Client: The target is a VOC domain-containing protein: MKEAVSPFHLAIPVYNLNTCRTFYRDVLGCEEGRSSDHWVDFNFFGHQLVIHYKPKESKADLHTNPVDGKEVPVPHFGVVLSWDIFHAFAEDLKSKNIEFIIEPYTRFEGLVGEQATMFFYDPSGNALEFKAFKDMNQLFAK

The starting antibody Fv, numbered sequentially along each chain, is: VH: QVQLVQSGAEVKKPGASVKVSCKAFGYTFTDRNIHWVRQAPGQGLEWVGWISAYSGSTNYAQKFQGRVTMTRDTSISTAYMELSRLRSDDTAVYYCARTHSPGYSMFIWGQGTMVTVSS VL: DIQMTQSPSSVSASVGDRVTIACRASESIKHNLNWYQQRPGKAPQLLIYAASSLESGVPSRFSGSGSGTDFTLTINSLQPEDFATYYCQQGWKRPFTFGGGTKLEIK

Consultant: Structures and outcomes here are computed rather than measured, with each effect reflecting how a model rates the interface.

Client: What comes of threonine in place of heavy-chain Asp31, arginine in place of light-chain Asn32 and alanine in place of light-chain Gly91?

Consultant: This round scores below the start. Asp31 has no consistent partner, while Asn32 grazes target Thr22 and Asp26, and Gly91 grazes target Asn97. The larger light-chain side chains may crowd the interface, but the variant has no reliable placement to confirm it.

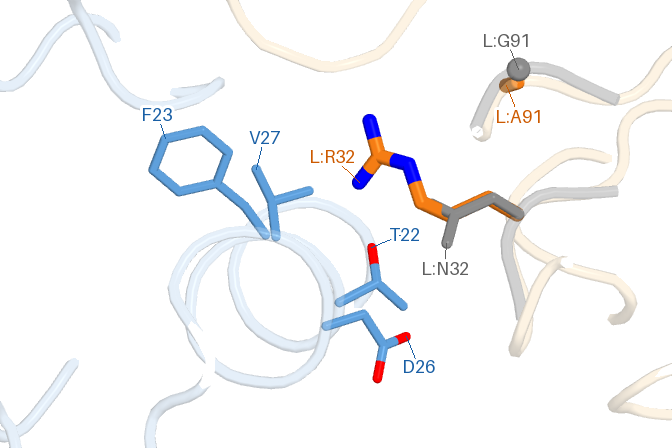
Arginine at light-chain 32 and alanine at 91 near target Thr22, Phe23, Asp26 and Val27, with old side chains gray, new ones orange and target residues blue. Here and below, any dashes link polar atoms that lie close in one sampled model; the text follows the consensus of the predictions, so the two can differ.

Client: And glycine in place of heavy-chain Asn33, with arginine in place of light-chain Phe96?

Consultant: The pair is predicted to impair binding. Asn33 in CDR-H1 rests against target Glu99, and Phe96 in CDR-L3 against target Asn97. Removing one side chain and charging the other plausibly costs that packing, though the new arrangement is uncertain.

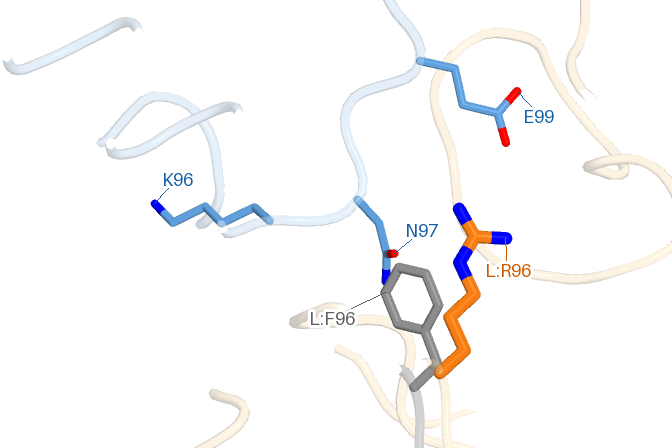
Arginine at light-chain 96, with target Lys96, Asn97 and Glu99.

Client: What about aspartate in place of heavy-chain Asn33 and lysine in place of heavy-chain Thr99?

Consultant: That scores far below the start. Both original residues lie by target Glu99, which aspartate might repel, and lysine may be too long for the space. With no dependable structure, neither edit can be singled out.

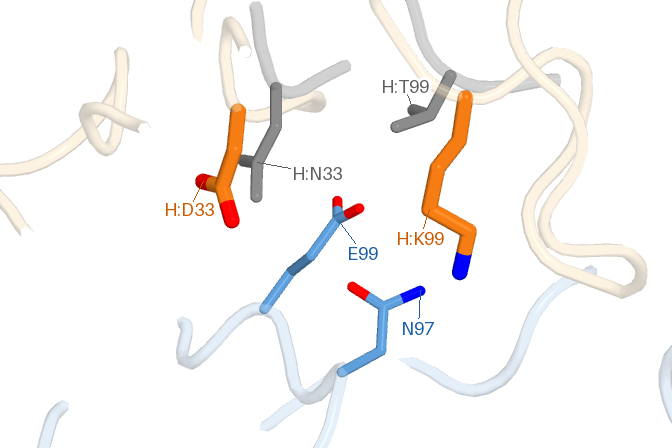
Aspartate at heavy-chain 33 and lysine at 99, overlaid on the earlier pose beside target Asn97 and Glu99.

Client: How about phenylalanine in place of heavy-chain Tyr54, tyrosine in place of light-chain Asn32 and histidine in place of light-chain Phe96?

Consultant: Predicted binding is about unchanged, so the start stays. Phe54 meets target Ile101, Tyr32 hydrogen-bonds to the target backbone at Thr22 and Phe23, and His96 bonds to target Asn97. Losses elsewhere may offset this: heavy-chain Trp50 leaves Asn97, and light-chain His31 gives up some contact with target Arg25 and Asp26.

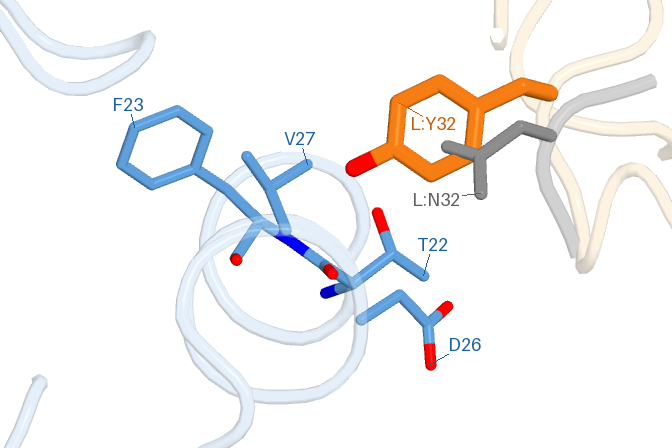
Tyrosine at light-chain 32, with target Thr22, Phe23, Asp26 and Val27.

Client: What does tyrosine in place of light-chain Lys30 do?

Consultant: It is predicted to diminish binding sharply. This CDR-L1 lysine lies against Asp26 on a target helix. A flexible, positive side chain probably suits that acid better than a neutral ring, though tyrosine's own contacts are unresolved.

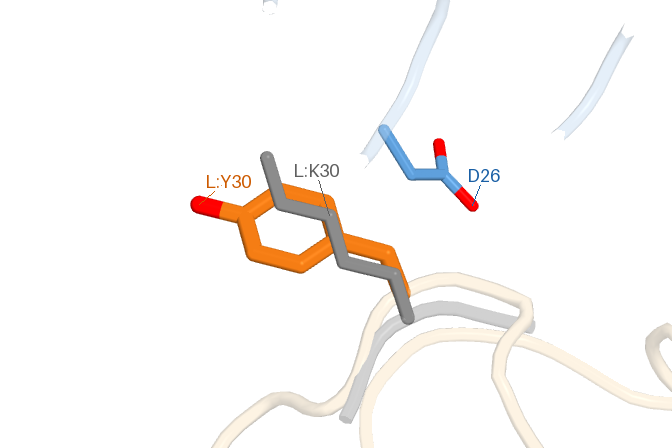
Tyrosine at light-chain 30, with target Asp26.

Client: And serine in place of light-chain Trp92?

Consultant: Serine scores far below tryptophan. The broad CDR-L3 ring covers target Asp26, Val27 and Lys96, a span serine presumably cannot fill. The variant finds no convincing position on the target.

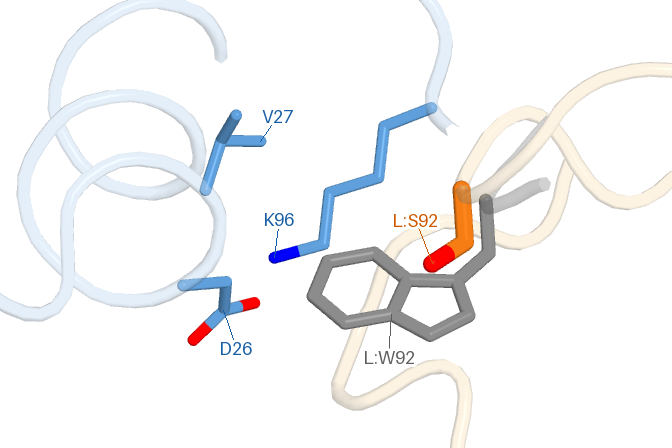
Serine at light-chain 92, overlaid on the earlier pose beside target Asp26, Val27 and Lys96.

Client: Does threonine in place of heavy-chain Ser101 matter?

Consultant: It scores about level and is not kept. Either residue sits against target Pro123, so this CDR-H3 site seems to tolerate an extra methyl. Heavy-chain Asn33 and His35 gain hydrogen bonds to target Asn97, while some packing on target Tyr121, Asn16 and Val27 disappears.

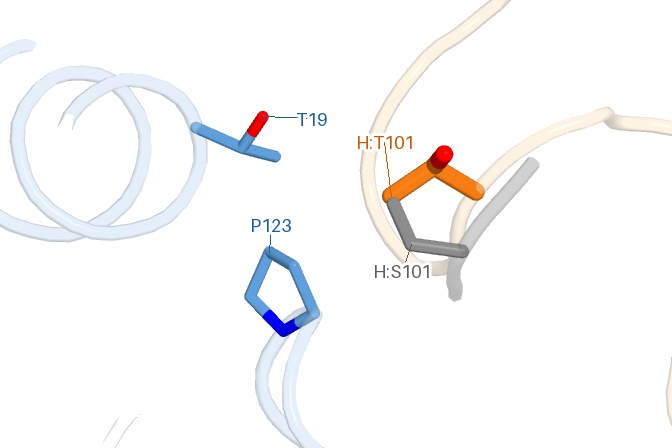
Threonine at heavy-chain 101, with target Thr19 and Pro123.

Client: Then tyrosine in place of heavy-chain Ser101, with methionine in place of heavy-chain Pro102?

Consultant: Together they are predicted to impair binding greatly. Ser101 contacts target Pro123, and Pro102 nestles against both it and target Tyr121. Added bulk or the loss of proline's rigidity could spoil that fit, but the new pose is too uncertain to tell.

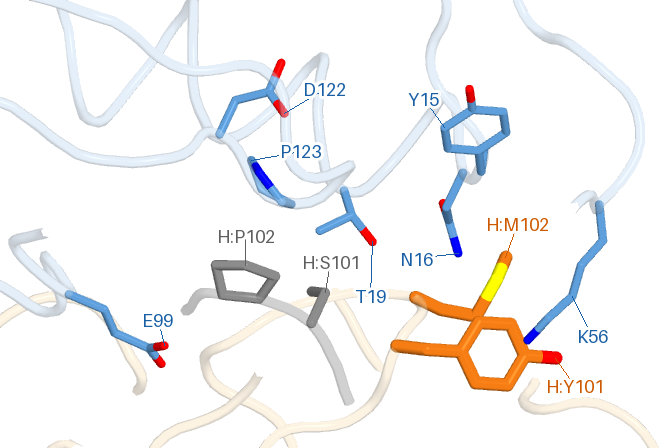
Tyrosine at heavy-chain 101 and methionine at 102, overlaid on the earlier pose near target Asn16, Thr19, Asp122 and Pro123.

Client: What of arginine in place of light-chain Lys30 and isoleucine in place of light-chain Arg94?

Consultant: The result scores below the start. Arg94 hydrogen-bonds to the target backbone at Lys94, which isoleucine's side chain cannot do. Arginine at 30 preserves the charge near target Asp26 but alters the shape. Either could contribute, since the variant cannot be placed reliably.

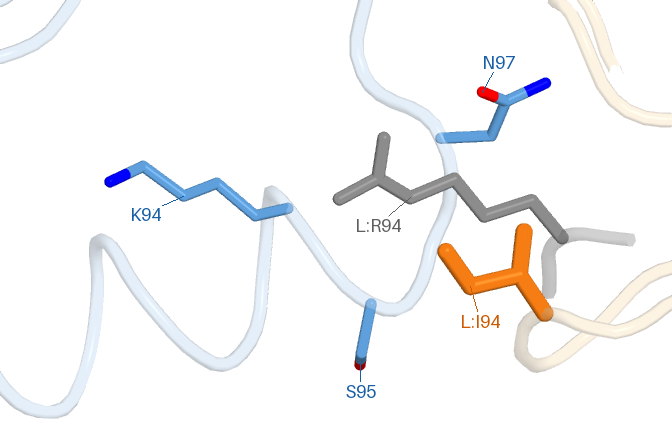
Isoleucine at light-chain 94, with target Lys94, Ser95 and Asn97.

Client: And valine in place of light-chain Lys93?

Consultant: It is predicted to boost binding greatly, giving the best design so far. Lys93 only brushes target Ser95 and Lys96, whereas valine settles against Lys96. Light-chain Tyr49 also picks up target Thr19. Closer packing by CDR-L3 is a plausible reason.

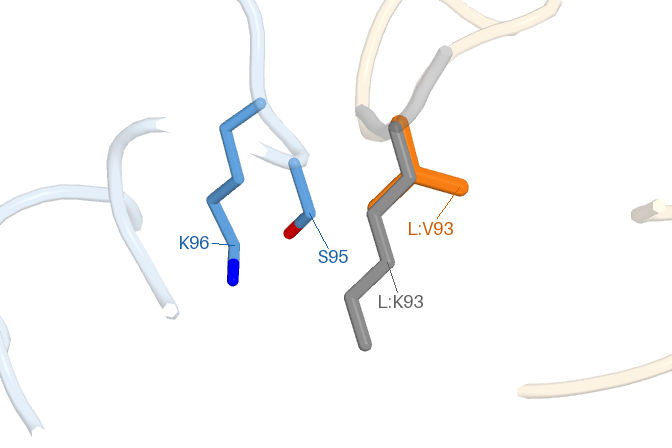
Valine at light-chain 93, with target Ser95 and Lys96.

Client: From there, what about arginine in place of heavy-chain Tyr54, leucine in place of light-chain Asn32 and arginine in place of light-chain Val93?

Consultant: This round scores above the best design so far, and all three edits carry forward. Arg54 in CDR-H2 trades tyrosine's contact with target Val67 for target Ile101 and a hydrogen bond to the Phe100 backbone. Leu32 exchanges a hydrogen bond to target Asp26 for packing against it and Thr22. Arg93 stays against target Lys96 despite their like charges, adding a salt bridge to target Asp92 and a hydrogen bond to Ser95. The credit cannot be divided.

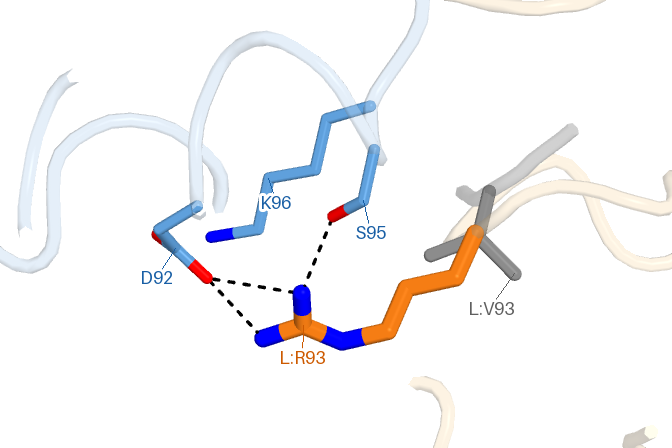
Arginine at light-chain 93, with target Asp92, Ser95 and Lys96.

Client: How do glutamine in place of heavy-chain Tyr104 and glutamine in place of light-chain Tyr49 fare?

Consultant: They are predicted to improve binding, and both are kept. Tyr104 lies on target Thr19 and Thr22; Gln104 lies on target Pro123 instead, retaining its backbone bond to Asn97. Framework position 49 makes only glancing contact before and after. Heavy-chain Ser101 and Pro102 regain packing lost in the previous round, so CDR-H3 may seat better, although heavy-chain Asn33 and His35 lose bonds to target Asn97.

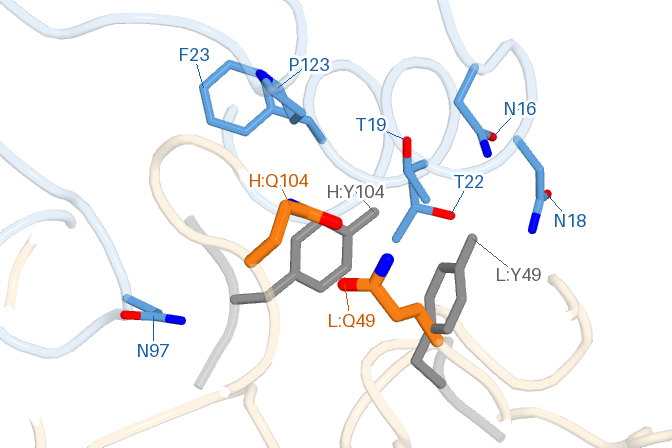
Glutamines at heavy-chain 104 and light-chain 49, with target Asn16, Thr19, Thr22, Asn97 and Pro123.

Client: And aspartate in place of both heavy-chain Pro102 and light-chain Ser53?

Consultant: That is predicted to diminish binding, so neither stays. Asp102 gives up proline's close fit against target Tyr121 and Pro123, and Asp53 touches target Asn18 without serine's hydrogen bond. Neighbouring CDR-H3 contacts vanish too. A carboxylate probably suits those two rings poorly, though its effect is not isolated.

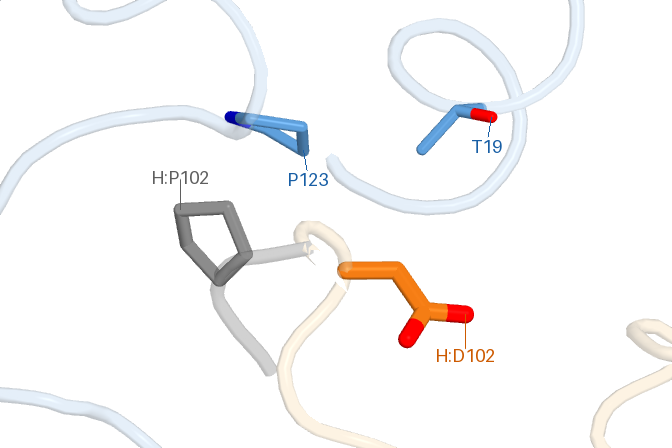
Aspartate at heavy-chain 102 near target Thr19 and Pro123, with the old binder overlaid on the new pose.

Client: What about threonine in place of light-chain Ala50?

Consultant: It roughly ties with the best design so far, and alanine remains. At this CDR-L2 site both hydrogen-bond to target Asn18, alanine through its backbone, and both lean on target Thr19 and Thr22. The hydroxyl apparently adds little.

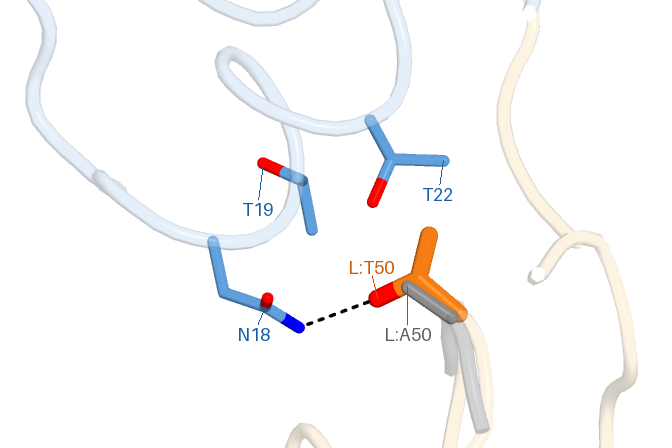
Threonine at light-chain 50, with target Asn18, Thr19 and Thr22.

Client: Which design ranks highest overall?

Consultant: The one with heavy-chain Arg54 and Gln104 and light-chain Leu32, Gln49 and Arg93, which scores far above the start: VH: QVQLVQSGAEVKKPGASVKVSCKAFGYTFTDRNIHWVRQAPGQGLEWVGWISARSGSTNYAQKFQGRVTMTRDTSISTAYMELSRLRSDDTAVYYCARTHSPGQSMFIWGQGTMVTVSS VL: DIQMTQSPSSVSASVGDRVTIACRASESIKHLLNWYQQRPGKAPQLLIQAASSLESGVPSRFSGSGSGTDFTLTINSLQPEDFATYYCQQGWRRPFTFGGGTKLEIK

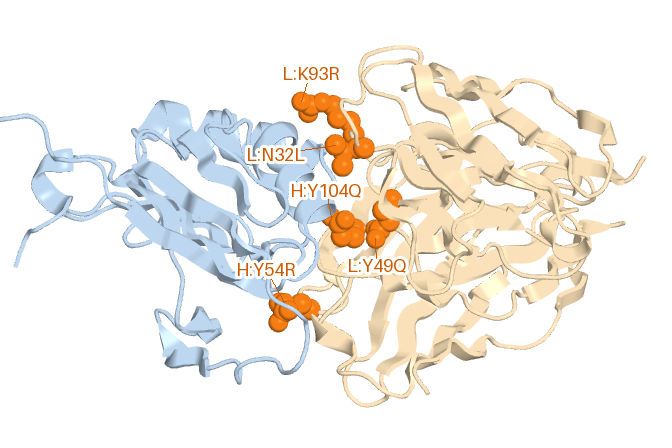
The whole final complex, with the target pale blue, the binder pale orange and side chains differing from the start as orange spheres.

Client: So what does this target want from a binder?

Consultant: Along the target helix around Asp26, the predictions favor lysine at light-chain 30 and a broad aromatic at 92, with His31 supplying hydrogen bonds and leucine fitting at 32. Near target Asp92 to Lys96, they favor a light-chain residue 93 that packs closely, valine or arginine, beside a hydrogen-bond donor at 94.

In the heavy chain, they favor a small residue at 101 and proline at 102 against target Pro123 and Tyr121, with Asn33, Trp50 and the CDR-H3 backbone holding the target's Asn97 to Glu99 loop. Heavy-chain Arg54 and Gln104 have support only in combination with other edits.

The predictions argue against tyrosine at light-chain 30 and serine at 92. Less certainly, because the edits come in groups, they also disfavor bulk at heavy-chain 101, replacing heavy-chain Asn33 or Pro102, and arginine at light-chain 32 or 96.